User: What is the target, and where does the binder sit? These are the sequences.

Target: MNEYLDYFEDIDIGKRYVATQPFRVSRDDIVAYALMWDWRPHHVDEQAASESLFQGLVACGSHVFAIWTRLSLQAQSESRAQAVMAGLGCEMRIRLPVRPGDEISYSGEVVAKRESKSRGDAGIIETHHELHNQNGDLVFQVDAVTLVRTRPSR

Starting nanobody: QVQLQESGGGLVQAGDSLRLSCAASGRTDSIYGMGWFRQAPGKEREFVAASYTYESYGDSVKGRFTISRNNAKNTVYLQMNSLKPEDTAVYYCVAVDDDGFAFVSRASSYNYWGQGTQVTVSS

Folding the sequences together gives this model.
Amino acid sequence: MNEYLDYFEDIDIGKRYVATQPFRVSRDDIVAYALMWDWRPHHVDEQAASESLFQGLVACGSHVFAIWTRLSLQAQSESRAQAVMAGLGCEMRIRLPVRPGDEISYSGEVVAKRESKSRGDAGIIETHHELHNQNGDLVFQVDAVTLVRTRPSR
Amino acid sequence: QVQLQESGGGLVQAGDSLRLSCAASGRTDSIYGMGWFRQAPGKEREFVAASYTYESYGDSVKGRFTISRNNAKNTVYLQMNSLKPEDTAVYYCVAVDDDGFAFVSRASSYNYWGQGTQVTVSS
């Protein structure tokens, strides 16, 4: 864990997070994840996938969400991580399929902040997150609301 | 309950400025955030700006509009500069009295709505 945290007061609207290395999505990763969590034929079986609307194997939506989680944490560890107390909610949107061999990159941007009405030790941060493939196409996005600790008093 | 009263709308020419005001009355001590949405004819409501502790703006108005708030008067203002014909809309003042943990840019985050004030920008 990065010992240098940004508390609520330290986080400005417009702050960006970028993961410096993409995550490569392998066929085996797609199948292994899907066999455990979402075994629809087009996520596990190449023949069925080739005959599907996707015309080939694709990662399931929850797997892409997990990739987002991983890359967003990586980006924060490469800068000053937010002092997150909890994720309060998110909205995801799948924009394009994620396929074997894709290299997924991440960026995020703080788009809103507000003090918590119910907690004196926290504020609320809204961040817009995007995943792009190796061709620069937007494949996935998340809008997230997080509870972030205020700076501890002395 | 909270009541919201907008004022300041009108007809202006492209390039002009206009300032909207919205005064809150009633249980104003409970107000957490205030802001503005707009709706052009035949379109869905669009987020314009919100003021909680900090300010947020819709992409189409960033750099041209400024929201400000006077908590002592329970009033929020929208300074609209460099107006364009596409800014023509009914502008609604909004408020919320609950953290809700909802997004500031969503209409569903706001449980109090004004009647709206018309802004018309001629070319």

Expert: The target is a gammaproteobacterial protein containing a MaoC family dehydratase N-terminal domain. The site spans strands rich in charged residues, including E91, K113, R114, E126 and D143, with hydrophobic L88, I124 and V145 among them. The S116–S118 loop and helical F8 complete it.

The nanobody, numbered sequentially rather than by an antibody scheme, uses all three binding loops: CDR1 (S30, Y32), CDR2 (Y52–Y54) and CDR3 (D97–R106). All structures and outcomes here are computed predictions, not measurements.

User: Is the variant with D97T and G100F worse at binding than the starting design?

Expert: No, it is predicted to be better. In CDR3, T97 keeps the backbone hydrogen bond that D97 makes to target K117. G100 has no stable contact, whereas F100 lies against target R114 and bonds to it through the backbone. Aromatic rings pair well with arginine, a plausible source of the gain, though neither change is tested alone. Both carry forward.

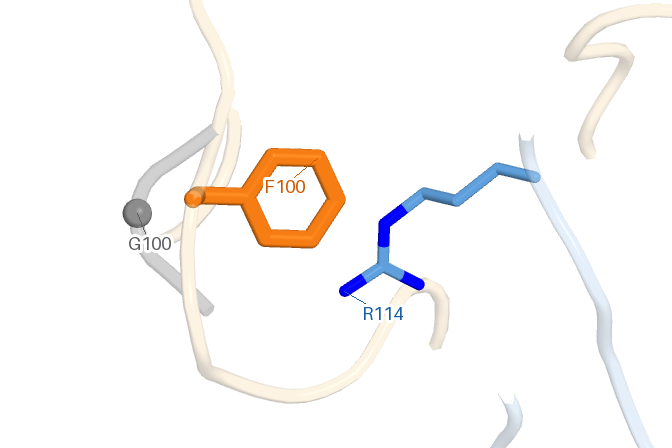
G100F beside target R114, with the old residue gray, the new side chain orange and the target blue. Each close-up shows one of several predicted models, with close polar atoms joined by dashes; some don't hold up in repeat predictions, and the text doesn't count them.

User: I'm curious whether T53R, F101Q and A102G leave the target bound more firmly than the best design so far.

Expert: No, far less firmly, by prediction. Beforehand, T53 grazes target E115, F101 rests on target L88, and A102 makes a backbone hydrogen bond to target R114. The variant cannot be placed reliably, so its contacts cannot identify a culprit. The changes are dropped.

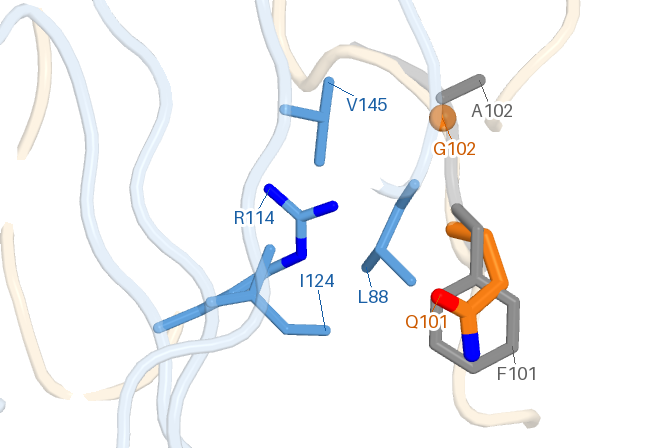
F101Q and A102G with target L88, R114, I124 and V145.

User: Classify the effect of S56V with F100W on affinity: enhancing, neutral or detrimental?

Expert: Strongly detrimental in the prediction. S56 in CDR2 only brushes target I13, V111 and A112, while F100 covers target R114. No dependable binding arrangement emerges. Tryptophan may be too bulky, or branched valine may fit poorly. Neither is kept.

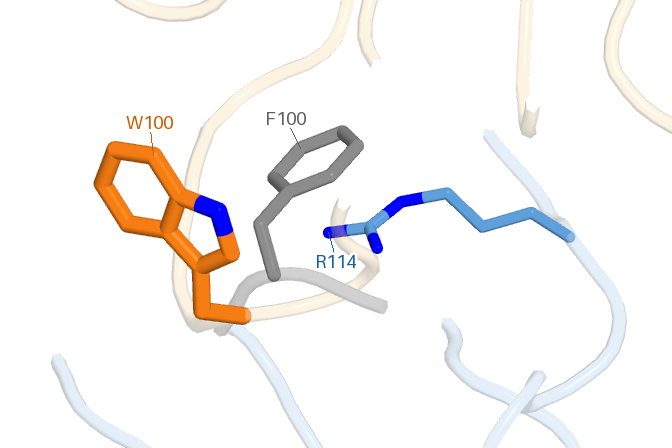
F100W beside target R114.

User: Can you tell me whether Y32F with T53D improves or worsens binding?

Expert: It is predicted to worsen it greatly, and is discarded. Y32 lies against target R114 and K117 and hydrogen-bonds to the target's E115 backbone. Phenylalanine lacks the hydroxyl for that bond, and D53 could bring a negative charge near E115. Both explanations are inferences, since the variant's position is uncertain.

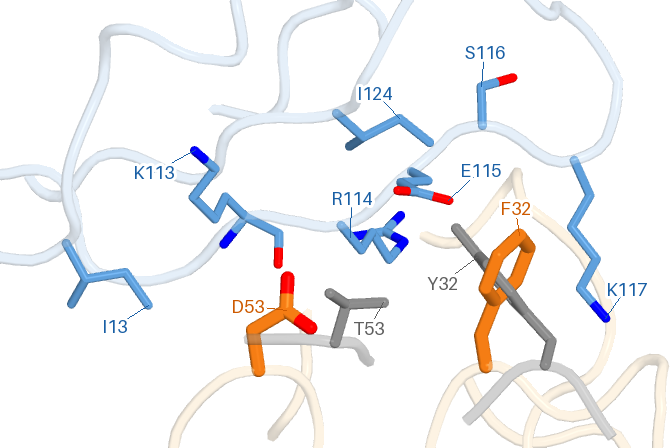
Y32F and T53D around target K113 through K117.

User: Would D99Q with F100R tighten or loosen the grip?

Expert: Loosen it sharply, the model suggests, leaving no trustworthy pose. D99 hydrogen-bonds to target S116 and S118 and to the backbone of K117 and S118. Glutamine is longer and uncharged, so it may miss those partners, while R100 could repel target R114. The best design so far stands.

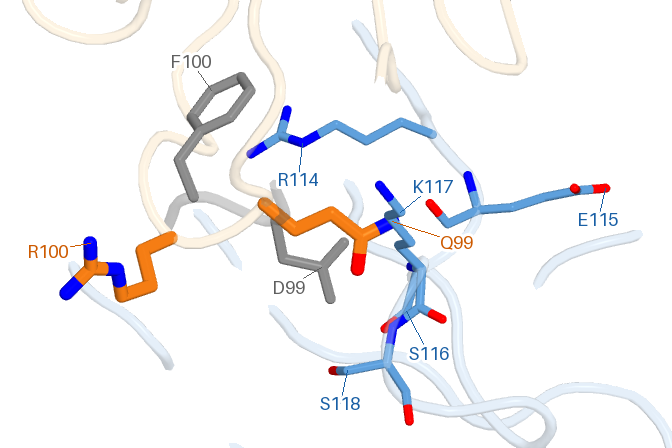
D99Q and F100R overlaid on the earlier pose, with target R114 through S118.

User: Categorise T53K, D98L and D99Y together: affinity-enhancing, affinity-reducing or affinity-neutral.

Expert: Predicted to be heavily affinity-reducing, so they are left behind. T53 and D98 only skim target E115 and K117, respectively, but D99 grips the target's S116–S118 loop. No clear pose results. Losing that compact hydrogen-bond acceptor is again a suspect, as is removing negative charge near K117.

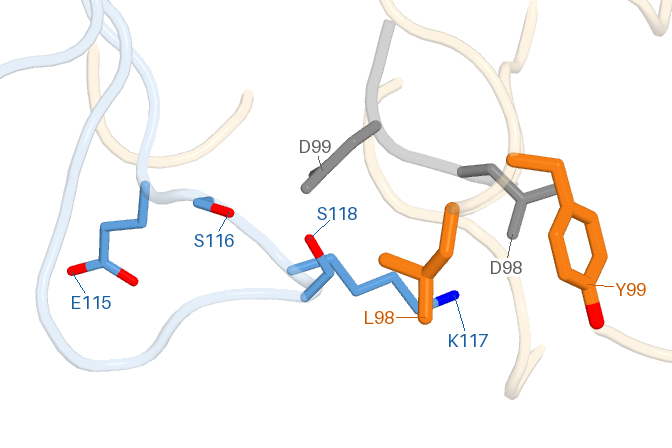
D99Y and D98L overlaid on the earlier pose, with target E115 through S118.

User: Is the Y54M, F101I and F103L variant worse at binding than the best design so far?

Expert: Yes, far worse as modelled, and it is not retained. Three rings go at once: Y54 against target F8 and K113, F101 against target L88, and F103 across target E91, E126 and D143–V145. The replacements are still hydrophobic, but no reliable placement shows which fits badly.

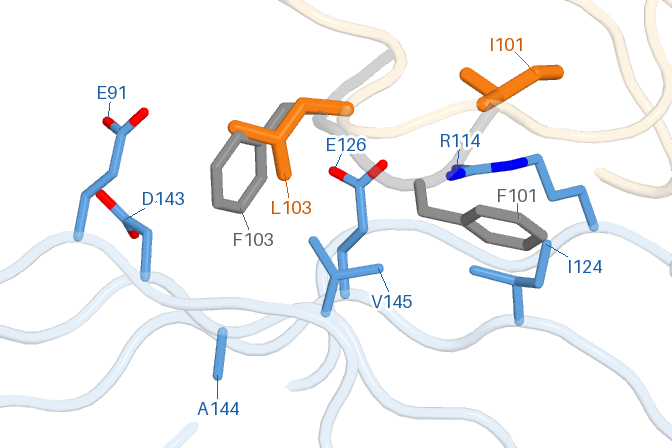
F103L and F101I overlaid on the earlier pose, with target E91, I124, E126 and D143 through V145.

User: Do Y52F, F101Q and V104T leave the target bound more firmly?

Expert: Yes, more firmly in the prediction, and all three carry forward. F52 still meets target R114, and Q101 still meets target L88. T104 keeps valine's backbone bond to target E126 and adds side-chain hydrogen bonds to R114 and E126. A hydroxyl on a valine-sized residue suits that charged pair, though its own share is not isolated.

Elsewhere, S56 settles against target A112 and D99 loses its bond to target S116. F101Q, part of an earlier poor design, is evidently acceptable in this company.

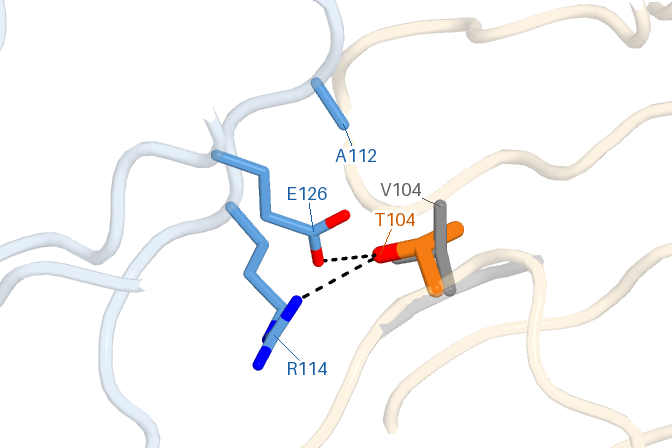
V104T with target A112, R114 and E126.

User: Is the effect of F100Y with Q101N enhancing, neutral or detrimental?

Expert: Markedly detrimental, as computed. N101 still reaches target L88, but Y100 loses phenylalanine's backbone bond and close contact with target R114. F103 also leaves target E126. The added hydroxyl or the shorter neighbor may shift CDR3. Both changes are dropped.

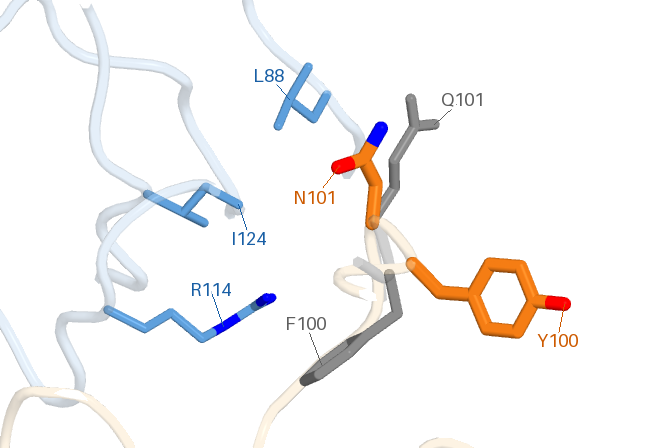
Q101N and F100Y with target L88, R114 and I124.

User: Do Y54R, S56K and F100N improve or worsen binding?

Expert: They are expected to worsen it greatly, and are set aside. Y54 rests on target F8 and K113, S56 on target A112, and F100 on target R114. The variant finds no convincing position. It loses both rings and adds positive charges near K113, either of which could hurt.

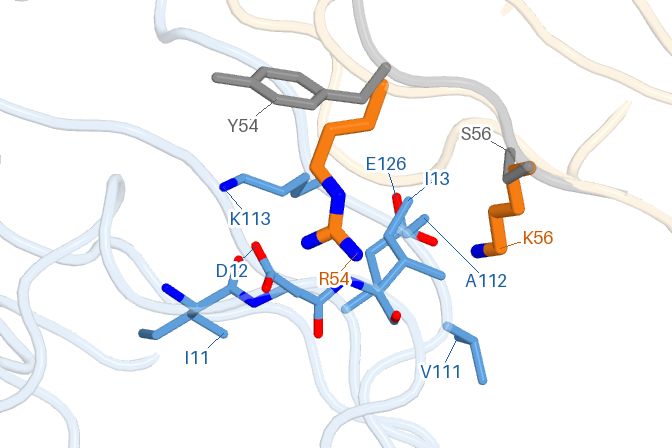
Y54R and S56K overlaid on the earlier pose, with target I13 and V111 through K113.

User: Would F100L with Q101V tighten or loosen the hold?

Expert: Loosen it considerably, by prediction, so neither stays. L100 has no lasting target contact, and V101 leaves target L88 and takes over the backbone bond to target R114. T104 swaps its hydrogen bond to R114 for simple contact. D99 regains target S116 and F103 reaches target C90, but these apparently do not offset the rearrangement around the arginine.

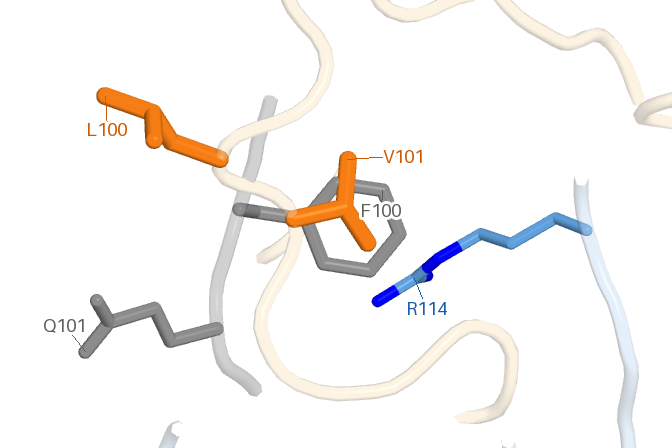
Q101V and F100L beside target R114, with the old binder overlaid on the new pose.

User: Categorise Y54M with F103Y: affinity-enhancing, affinity-reducing or affinity-neutral.

Expert: Strongly affinity-reducing in the model, with no credible pose. Methionine removes the ring lying against target F8 and K113. Tyrosine adds a hydroxyl where F103 already meets target E91, E126 and D143–V145, possibly crowding them. The best design so far is unchanged.

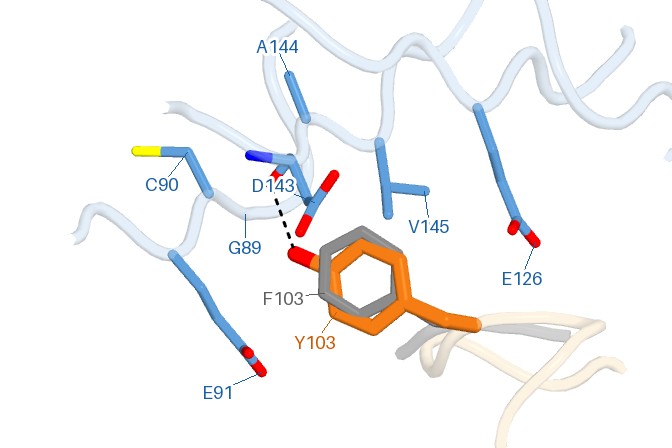
F103Y with target E91, E126 and D143 through V145.

User: Is the variant with A102G and F103L worse at binding?

Expert: No, it is predicted to be better, and both changes carry forward. G102 retains the backbone bond to target R114. L103 keeps phenylalanine's contacts with target E91, E126, D143 and V145, losing only A144. Smaller residues may let CDR3 settle more easily, but the contacts do not explain the gain. Each change appeared earlier in a poor design, so a group's result need not apply to its members.

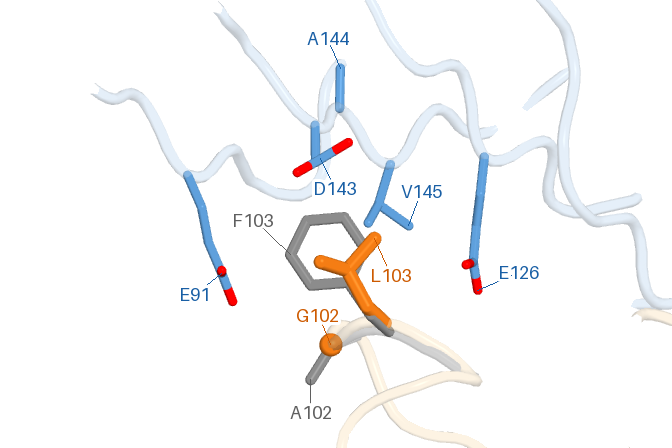
F103L and A102G with target E91, E126 and D143 through V145.

User: I'm curious whether F52R with Y54T holds the target more firmly.

Expert: No, much less firmly, the prediction says. R52 still touches target R114, but now like charges sit close together. T54 trades the ring's contacts with target F8 and K113 for a bond to the K113 backbone. T53 and D99 gain bonds, yet T97 and F100 lose theirs and S56 leaves target A112. Repulsion and lost ring contact are plausible causes. Neither change is kept.

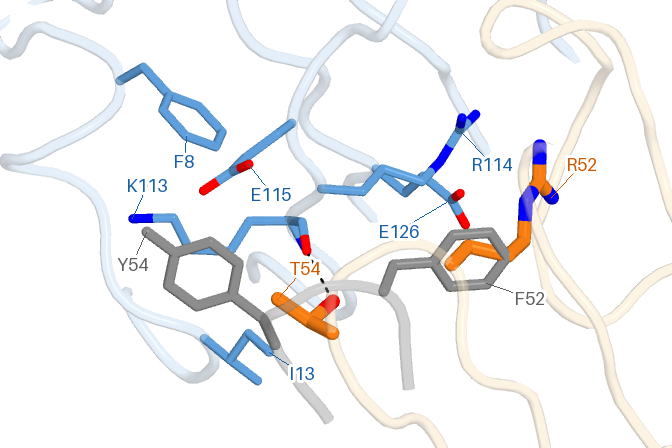
Y54T and F52R with target F8, K113, R114 and E115.

User: Classify Q101T with G102P: enhancing, neutral or detrimental?

Expert: Highly detrimental as predicted, and discarded. Proline has no backbone NH and restricts the loop's shape, which may explain why P102 loses glycine's bond to target R114. T101 bonds there instead, leaving target L88, and F100 loses its hold on R114. Added contacts from T53 to target E115 and R106 to target E91 do not appear to compensate.

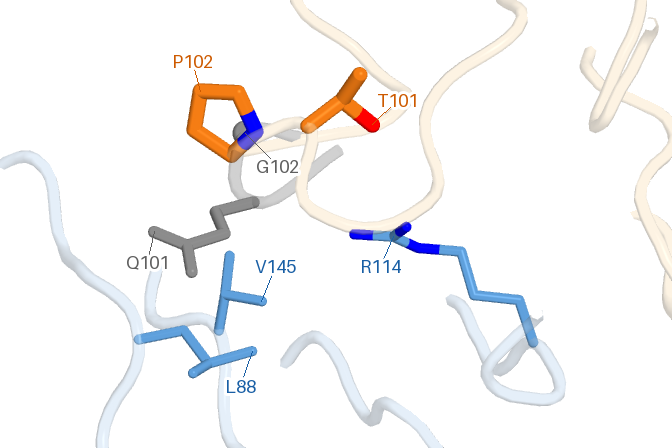
Q101T and G102P with target L88, R114 and V145.

User: Does Y54L with F100L improve or worsen binding?

Expert: It worsens predicted binding greatly, so both are dropped. L54 keeps target K113 but loses target F8. L100 this time preserves both the contact and the backbone bond with target R114. T53 gains contact with target R114 and E115, while S56 leaves target A112. With so much preserved, the size of the drop is hard to explain, though flat rings may cover these surfaces better.

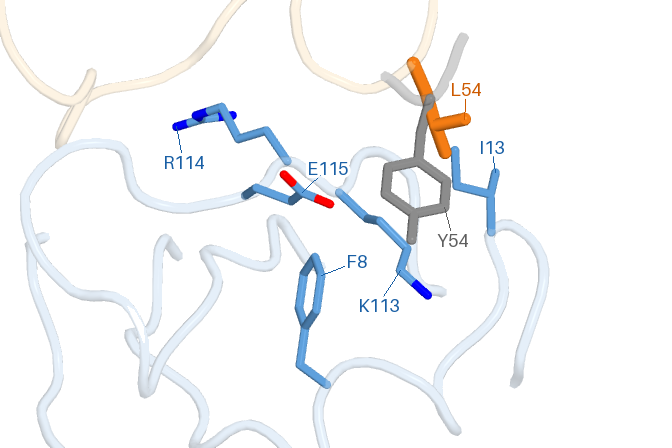
Y54L with target F8, I13 and K113 through E115.

User: Would Y32F with S56F tighten or loosen the grip?

Expert: Loosen it badly in the model, which cannot settle on a pose. Y32 lies along target R114, E115 and K117, and F32 again forfeits the hydroxyl for bonding to the E115 backbone. F56 also puts a large ring where serine meets target A112, so the cause remains uncertain. Neither is adopted.

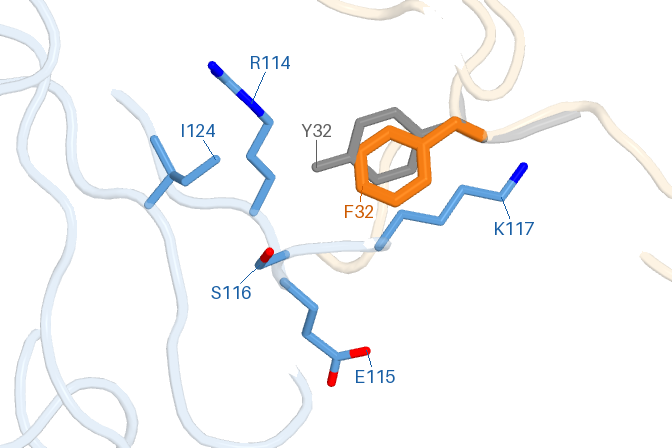
Y32F overlaid on the earlier pose, with target R114 through K117.

User: Categorise S30A with S56Y: affinity-enhancing, affinity-reducing or affinity-neutral.

Expert: Affinity-reducing by prediction, plainly though not drastically, and not kept. A30 retains serine's backbone bond to target K117. Y56 extends from target A112 to I13 and K113 and bonds to the K113 backbone, while T53 and D99 also gain contacts. However, Y32 leaves target R114 and Y54 leaves target F8. The larger residue may win its contacts at their expense.

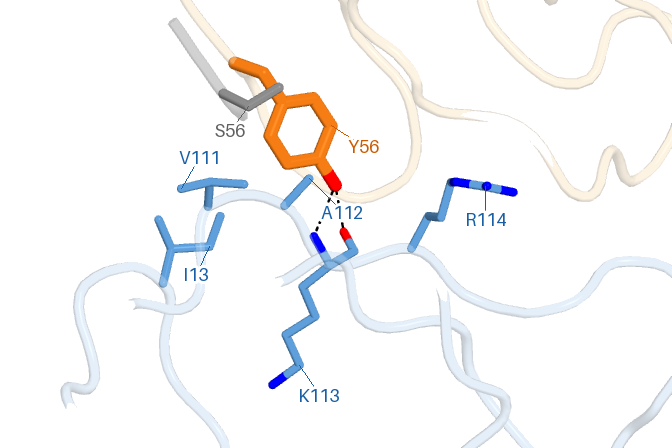
S56Y with target I13 and V111 through R114.

User: Which design is best overall, and what does this target want?

Expert: The best combines Y52F, D97T, G100F, F101Q, A102G, F103L and V104T. It is predicted to bind far better than the start, with moderate confidence in its interface.

Final sequence: QVQLQESGGGLVQAGDSLRLSCAASGRTDSIYGMGWFRQAPGKEREFVAASFTYESYGDSVKGRFTISRNNAKNTVYLQMNSLKPEDTAVYYCVAVTDDFQGLTSRASSYNYWGQGTQVTVSS

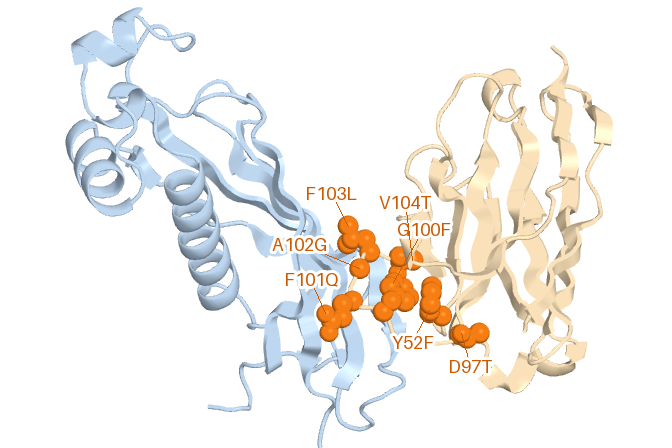
The final complex, with the target pale blue, the binder pale orange and side chains that differ from the start as orange spheres.

The predictions favor surrounding target R114 with rings at binder positions 32, 52 and 100, backbone bonds from 100 and 102, and a threonine at 104 that also bonds to target E126. They favor Y32 for its bond to the target's E115 backbone, Y54 against target F8 and K113, and D99 on the target's K117–S118 loop, supported by backbone bonds from 30 and 97.

Elsewhere in CDR3, they favor glutamine at 101 against target L88, glycine at 102 with leucine at 103 near target V145, and R106 in a salt bridge with target E91.

They disfavor replacing Y32, Y54, D99 or F100, enlarging S56, putting proline at 102, and placing positive charge beside target K113 or R114. Because changes always come in groups, these preferences are inferences rather than isolated effects.